# A nanobody against a DUF1801 domain-containing protein

Target, a DUF1801 domain-containing protein from Ornithinimicrobium: MAQEETLSAAEKKAVRERARELKASQKKEKLEQALFAAIEEMPETEQKIARKVHEIVTRVAPQLTAKTWYGMPAYANENGKVVVYFQGASKFEARYSTIGFDEAAQLDEGSMWPTSWALTKLTAADAKRVAGLVRRATGEE

Starting nanobody (VHH): EVQLVESGGGVVQPGGSLRLSCVASRIPIRVISIAWYRQTPGNQRDWLATIYTSGKTEYADSVKGRFTVSRDNAKNTVYLQMNSLRPEDTALYYCRDEVFEYWGQGTLVTVSS

Backbone model:
């Protein structure tokens, strides 16, 4: 863990949340409950985006396990590696939410590629784009 | 990608009841948040009710207490139960996939004496 005096209150909370997530990892039902609880703690506008992202991922990549990761909704492969996650704007006092893809995501394209996108809302066109990214990230083209 | 088909519309007297169906194909209804809308000619489609994948439901104030949305996963169908119907409920009724905004074709409900 990084030095305590260098972390913001939000960052300290995120680290504590990660420690709890590791302890609970063997109770799959609790992982899913924690994901829904994390969404419900968000402001209403972020909840709407997070629910749409959740719906897209579970529809497109049902093989991924829904759980929390640093207190955020996240979706992991069979090896327990996070492929895609949703960071609500309020989590770190940002002006936008983020859908991000971690190292297990198969989004490689040449020598440089994007791994996260800003969201202030999620339109139907955005949903189709996210669905395509999730398919690609899991190796399903 | 999902295909939605509404049915169950028809002519009914004021005070009557009608149940609309929204049948999904290609994707299990269980993983789709479905909303019901209605439209009169020349107007926007008005939101009525939503059933989320969790089973949570929400209703517009104009229909709360009269309309009930429900889901039958075995039949891949979402229902809209409409009770105490009024002439102003006359409209074309649509179901919609809330995430990708795919619409059904609509089913006509006419409430007249």
């Amino acid at each position: 863990m990084a030095q305590e005096e260098t972390l913001s209150a939000a960052e300290k909370k995120a680290v504590r949340e990660r420690a709890r997530e590791l302890k609970a990892s063997q109770k799959k039902e609790k992982l899913e409950q924690a994901l829904f609880a994390a969404i419900e703690e968000m402001p209403e506008t972020e909840q709407k985006i997070a629910r749409k992202v959740h719906e897209i991922v579970t529809r497109v990549a049902p093989q991924l396990t829904a759980k929390t990761w640093y207190g955020m909704p996240a979706y992991a492969n069979e090896n327990g590696k996070v492929v895609v996650y949703f960071q609500g704007a309020s989590k770190f006092e940002a002006r936008y939410s983020t859908i991000g893809f971690d190292e297990a995501a198969q989004l490689d394209e040449g020598s440089m590629w994007p791994t996260s996108w800003a969201l202030t809302k999620l339109t139907a066109a955005d949903a189709k784009r996210v669905a395509g990214l999730v398919r690609r990230a899991t190796g399903e083209e | 990608e999902v295909q939605l088909v509404e049915s169950g519309g028809g002519v009914v007297q004021p005070g009557g009841s009608l149940r609309l169906s929204c049948v999904a194909s290609r994707i299990p209804i269980r993983v789709i948040s479905i909303a019901w809308y209605r439209q009169t000619p020349g107007n926007q489609r008005d939101w009525l009710a939503t059933i989320y994948t969790s089973g949570k439901t929400e209703y517009a104030d104009s229909v709360k207490g009269r309309f009930t949305v429900s889901r039958d996963n075995a039949k891949n169908t979402v229902y809209l139960q409409m009770n105490s119907l009024r002439p102003e409920d006359t409209a074309l009724y649509y179901c919609r996939d809330e995430v990708f905004e795919y619409w059904g074709q609509g089913t006509l409900v006419t409430v007249s004496s």

Numbering runs sequentially along each chain, not by an antibody scheme. The site is mostly helical, spanning target residues from Phe36 to Arg59 and from Ala124 to Ala131, with Pro62 and Thr123 in loops. At the start, the nanobody's CDR1 meets target Glu55 and Arg59, CDR2 rests against target Glu55, and CDR3 reaches both stretches. All structures and binding effects here are computed, and none has been tested by experiment.

## The CDR3 aromatics and CDR2

Candidate 1 combines F100Y and Y102H in CDR3. Phe100 lies against target Ile56, Arg59, Ala127, Lys128 and Ala131, and Tyr102 against target Lys128. It ranks far worse than the start, which remains the running best. The model cannot place it reliably, so the loss cannot be traced to either ring.

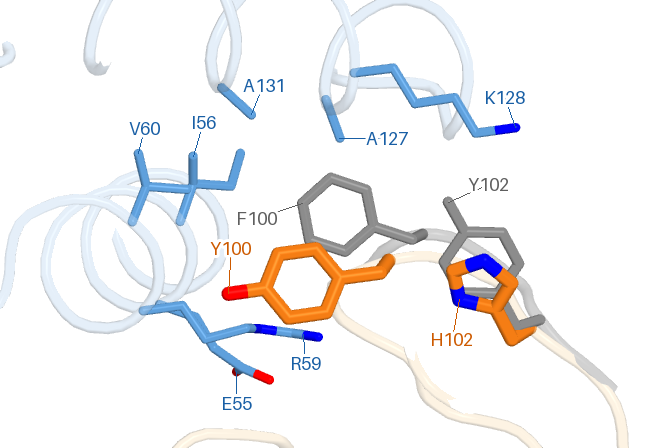
F100Y and Y102H overlaid on the earlier pose near target Ile56, Arg59 and Lys128, with old side chains gray, new ones orange and target residues blue. Here and below, any dashes link polar atoms that lie close in one sampled model; a bond that most other predictions lack is treated as absent in the text.

Candidate 2 pairs F100Y, at that same partly nonpolar patch, with S54D in CDR2, where serine has no steady contact. Predicted binding is improved, and both mutations enter the running best. Asp54 touches target Phe36 and forms a salt bridge with target Arg51, despite nearby target Glu40. Tyr100 keeps target Arg59, Ala127 and Lys128 but leaves Ile56 and Ala131, and binder Ile27 loosens from target Arg59. The new charge pair plausibly drives the gain, though it is not isolated. Tyr100 is acceptable here, which casts suspicion on Y102H in candidate 1.

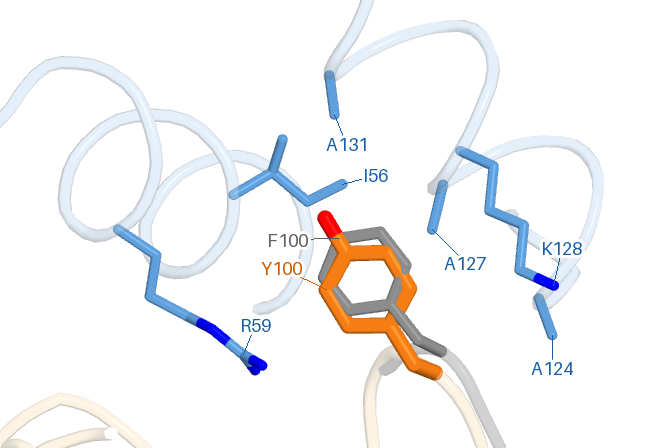
F100Y beside target Ile56, Arg59, Ala127, Lys128 and Ala131.

## The loops around target Arg51 and Arg59

Candidate 3 makes V31A in CDR1 and Y52F in CDR2. Val31 leans on target Arg59, and Tyr52 on target Arg51. The pair ranks worse and is dropped. Ala31 only grazes target Glu55 and Arg59, while Phe52 keeps its contact. A methyl group may be too short to cover the arginine, although the missing tyrosine hydroxyl could also matter.

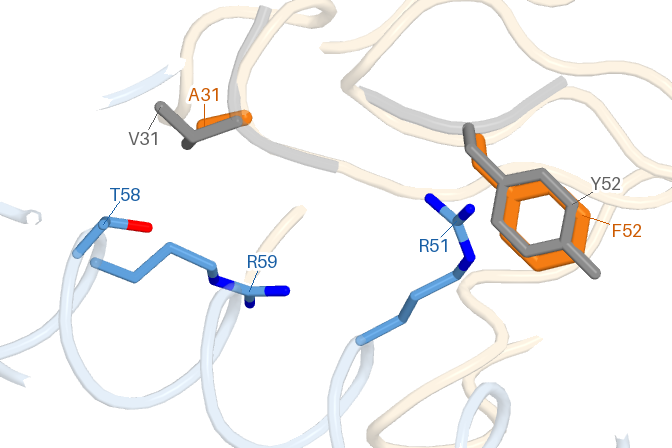
V31A and Y52F with target Arg51, Thr58 and Arg59.

Candidate 4 carries V31T, I32R and Y100F. In CDR1, Val31 contacts target Arg59 and Ile32 brushes target Glu55 and Arg59; Tyr100 meets target Arg59, Ala127 and Lys128. By the model, this candidate is much less likely to bind, and no dependable complex emerges. Arg32 might be repelled by target Arg59 or disturb its own loop, but its effect cannot be separated from the others.

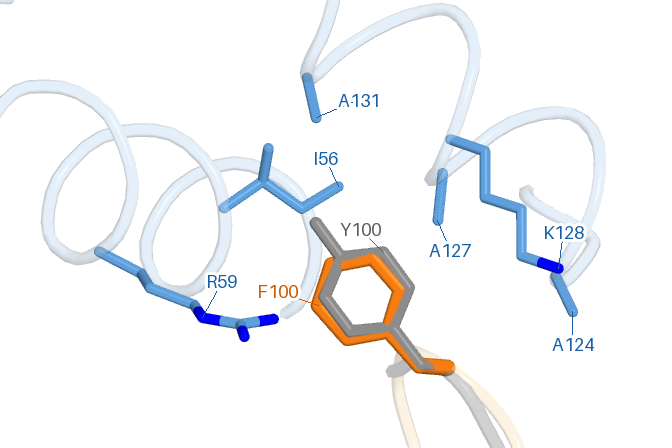
Y100F among target Ile56, Arg59, Ala127, Lys128 and Ala131.

Candidate 5 brings together D54R, V99A and E101S. Asp54 pairs with target Arg51. In CDR3, Val99 sits against target Lys52, Glu55 and Ile56, and Glu101 against target Ala124. Predicted binding is sharply reduced, with the binding position left uncertain. Reversing the charge at 54 would turn attraction into repulsion, while the smaller CDR3 side chains would cover less surface.

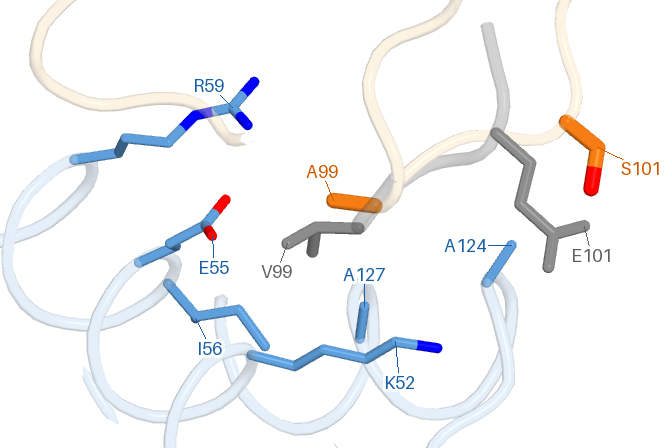
V99A and E101S overlaid on the earlier pose, near target Lys52, Glu55, Ile56 and Ala124.

Candidate 6 tests I27M and Y100N. Ile27 in CDR1 now only skims target Arg59, whereas the Tyr100 ring rests on target Arg59, Ala127 and Lys128. The result ranks far worse and lacks a trustworthy pose. Losing the ring is the likelier cause, since a small polar amide is a poor match for the hydrocarbon portions of these side chains.

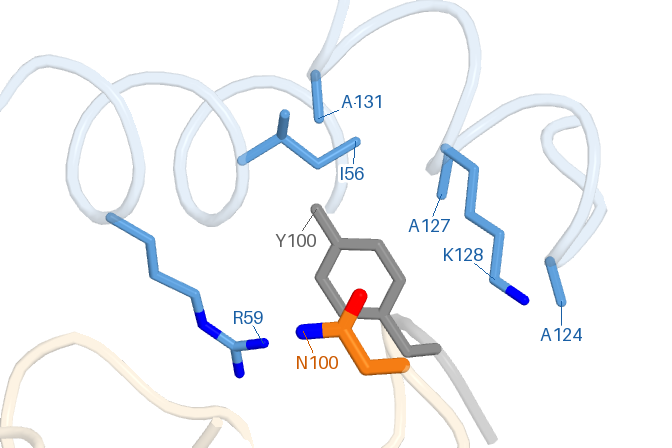
Y100N with target Arg59, Ala127 and Lys128.

Candidate 7 introduces V31H and K56Y. Val31 touches target Arg59. Lys56, in CDR2, forms a salt bridge with target Glu40 and a hydrogen bond with target Gln47, while lying near the like charge of target Arg51. Predicted binding is reduced, so candidate 2 remains the running best. His31 still meets target Arg59, but Tyr56 contacts only target Arg51. The lost polar bonds probably outweigh any relief from repulsion.

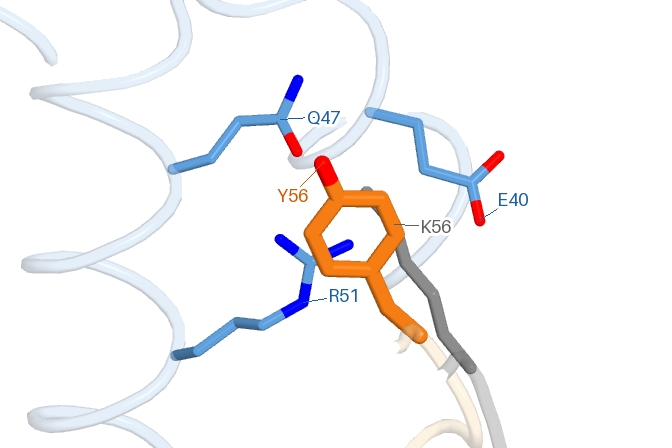
K56Y beside target Glu40, Gln47 and Arg51.

Candidate 8 changes all three loops with I32K, Y52D and V99Y. Ile32 is at the edge of target Glu55 and Arg59, Tyr52 lies along target Arg51, and Val99 meets target Lys52, Glu55 and Ile56. The model rates it far less likely to bind and settles on no convincing arrangement. Tyrosine may be too bulky at 99, and aspartate at 52 gives up a broad ring surface even though its charge could suit arginine.

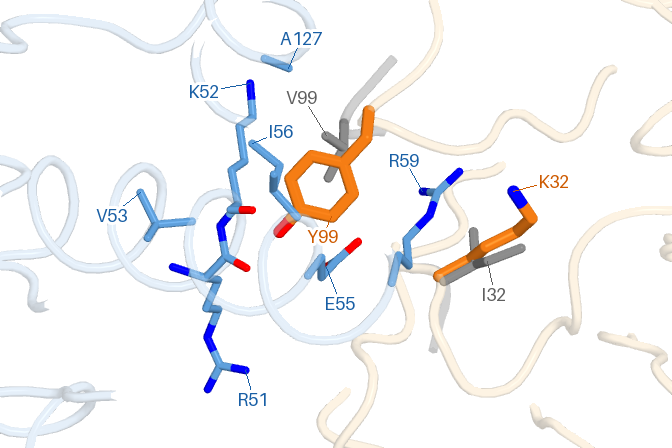
V99Y and I32K overlaid on the earlier pose, near target Lys52, Glu55, Ile56 and Arg59.

Candidate 9 concentrates on CDR2 with Y52L, D54E and K56E. Tyr52 and Asp54 both engage target Arg51, and Lys56 bonds to target Glu40 and Gln47. It ranks far below the running best, and its pose is unreliable. Glu56 would face target Glu40 with the same charge, and the longer acid at 54 could add to that repulsion.

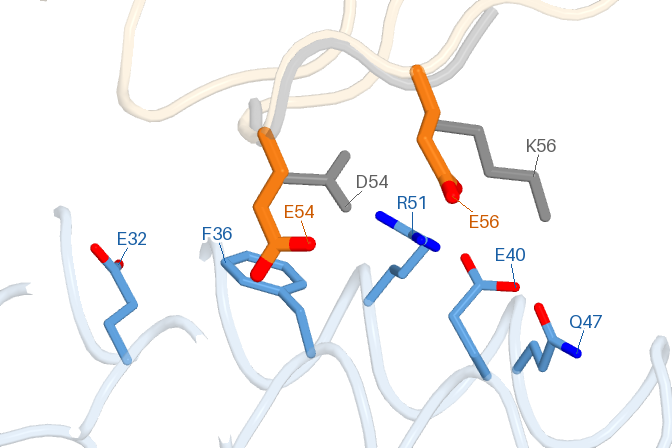
D54E and K56E overlaid on the earlier pose, near target Phe36, Glu40, Gln47 and Arg51.

## The region of target Glu55 and Arg59

Candidate 10 makes a single CDR3 mutation, D97E, where aspartate forms a salt bridge with target Arg59. Predicted binding is improved, and this becomes the running best. Glu97 keeps the bridge while sitting close to acidic target Glu55. The gain belongs to this mutation, but the contacts do not explain it; the extra methylene may allow better bridge geometry.

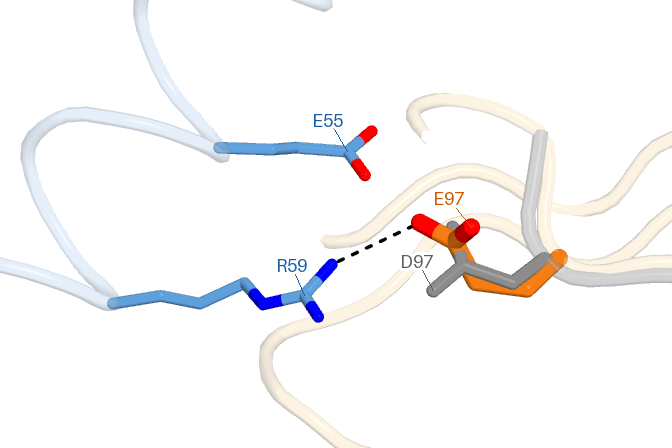
D97E with target Glu55 and Arg59.

Candidate 11 alters CDR1 with P28D, V31K and I32A. Pro28 has no lasting target contact, while Val31 and Ile32 both now lie against target Arg59. It ranks better, and all three mutations are carried forward. Lys31 retains its contact with target Arg59 and adds a backbone hydrogen bond to it. Ala32 only grazes target Glu55 and Arg59, and Asp28 gains no steady partner. The loop may be settling more favorably around the arginine, but no single mutation can take the credit.

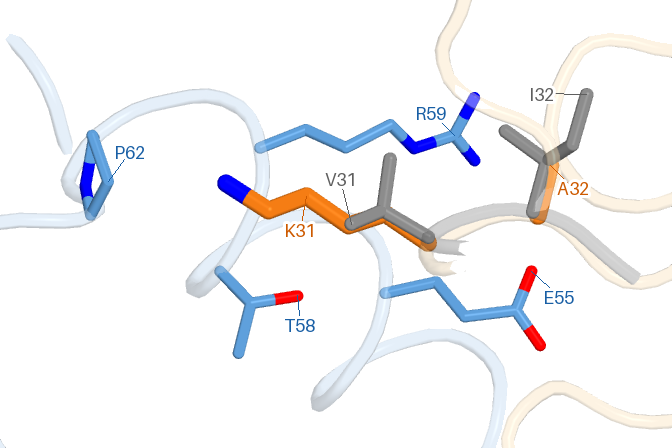
V31K and I32A near target Glu55, Thr58, Arg59 and Pro62.

Candidate 12 combines K31T, E58N and Y100F. Lys31 contacts and hydrogen bonds to target Arg59, Glu58 in CDR2 sits near the like charge of target Glu44, and Tyr100 now rests on target Ala127 and Lys128. Predicted binding is greatly reduced. Thr31 keeps the backbone bond but loses the packing, and Asn58 is only just in reach of target Glu44. Phe100 regains target Ile56, Arg59 and Ala131, so a wider footprint does not ensure a better rank. The loss at 31 may contribute, but the contacts leave the size of the drop unexplained.

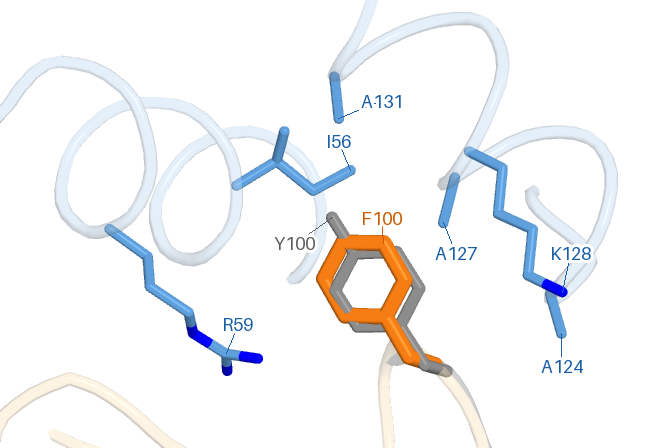
Y100F beside target Ile56, Arg59, Ala127, Lys128 and Ala131.

## The CDR1 and CDR3 flanks and CDR2

Candidate 13 pairs S33N with E101M. Ser33, in CDR1, hydrogen bonds to target Glu55 through both backbone and side chain, and Glu101 touches target Ala124. This candidate ranks much worse and cannot be positioned with confidence. The larger asparagine may upset the close bonding to the glutamate, though the lost charge at 101 could matter too.

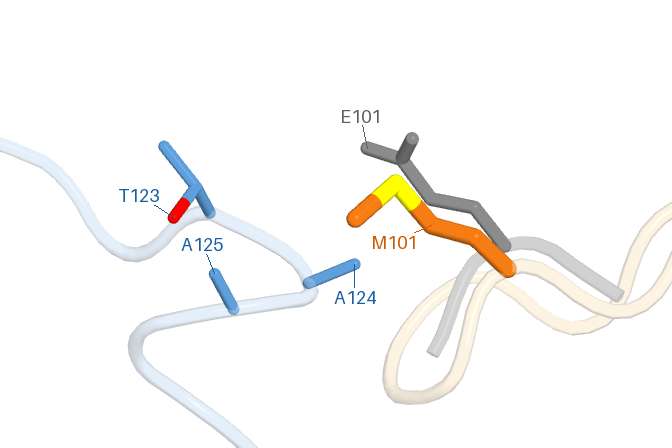
E101M overlaid on the earlier pose, near target Thr123, Ala124 and Ala125.

Candidate 14 carries A32R, Y52L and D54R. Ala32 lightly brushes target Glu55 and Arg59, Tyr52 leans on target Arg51, and Asp54 bridges to that same arginine. By the model, binding is far less likely, again without a credible pose. Each new residue has appeared in an earlier losing combination. Placing arginines near target Arg51 and Arg59 is a plausible cause, as is removing the ring at 52.

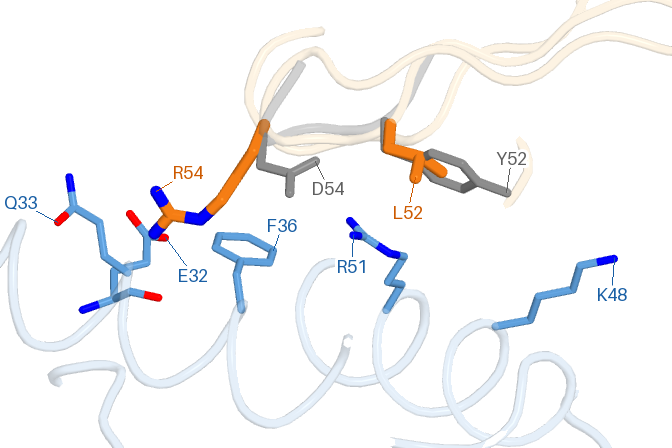
D54R and Y52L overlaid on the earlier pose, near target Phe36, Lys48 and Arg51.

Candidate 15 makes only I27Y, where isoleucine once again lies against target Arg59. Predicted binding is strongly reduced. Tyr27 touches that arginine and hydrogen bonds to it, but binder Lys31 loses both its contact and its backbone bond there. The larger ring appears to gain its interaction at the expense of the rest of CDR1.

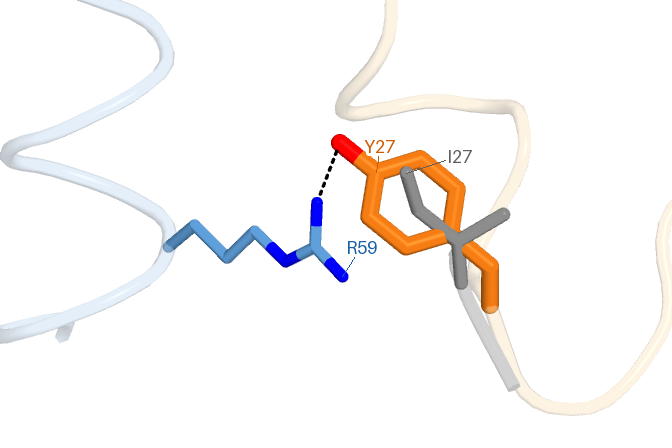
I27Y beside target Arg59.

Candidate 16 tests V99I and E101I. Val99 meets target Lys52, Glu55, Ile56 and now Arg59, and Glu101 meets target Ala124. It ranks far worse and is set aside. Ile99 keeps the same partners, Ile101 makes only glancing contact with target Ala124, and binder Lys31 no longer packs against target Arg59. Extra bulk at 99 may shift the fit, or the acid at 101 may be missed on this lysine-bearing helix.

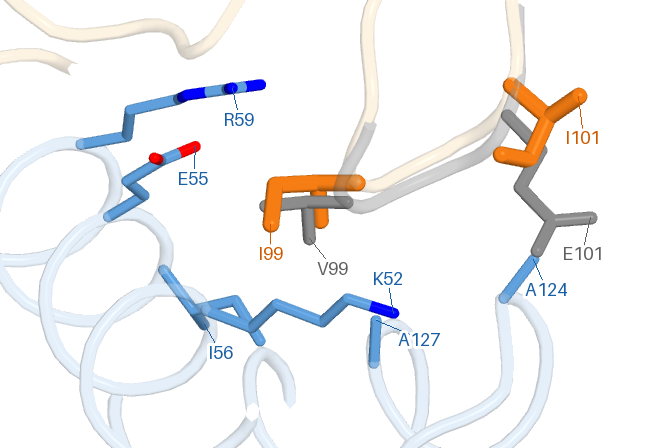
V99I and E101I with target Lys52, Glu55, Ile56, Arg59 and Ala124.

## What the target wants from a binder

The overall best is candidate 11, carrying P28D, V31K, I32A, S54D, D97E and F100Y. It ranks far better than the start, and its predicted interface is confident.

Final nanobody: EVQLVESGGGVVQPGGSLRLSCVASRIDIRKASIAWYRQTPGNQRDWLATIYTDGKTEYADSVKGRFTVSRDNAKNTVYLQMNSLRPEDTALYYCREEVYEYWGQGTLVTVSS

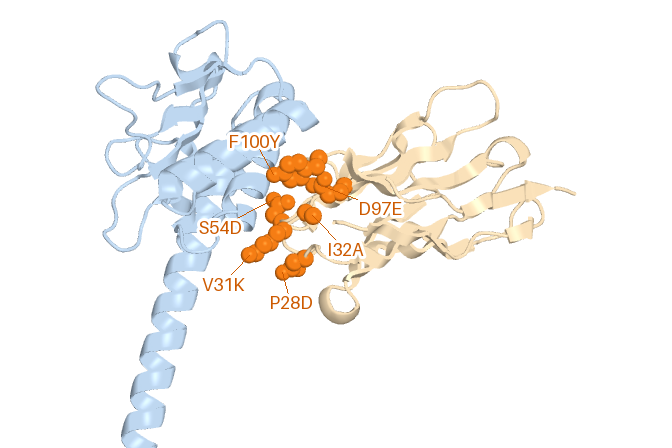
The whole final complex, with the target pale blue, the binder pale orange and side chains that differ from the start as orange spheres.

The predictions favor a binder that surrounds target Arg59, with Glu97 supplying a salt bridge, Ile27 a nonpolar contact, and Lys31 both packing and a backbone hydrogen bond. They also favor keeping a small hydrogen-bonding serine at 33 and Thr53 against target Glu55. In CDR2, the preferred arrangement puts a ring at 52 and an acid at 54 against target Arg51, and a positive charge at 56 toward target Glu40. In CDR3, it has compact Val99 against target Lys52, Glu55 and Ile56, an aromatic at 100 on target Ala127 and Lys128, and Glu101 by target Ala124.

The predictions disfavor reversing the charges at 54 or 56, placing long basic side chains at 32, resizing Val99, removing the ring at 100, replacing Glu101 and putting tyrosine at 27. Only D97E and I27Y are tested alone, so the other preferences are inferences from combined mutations and modeled contacts.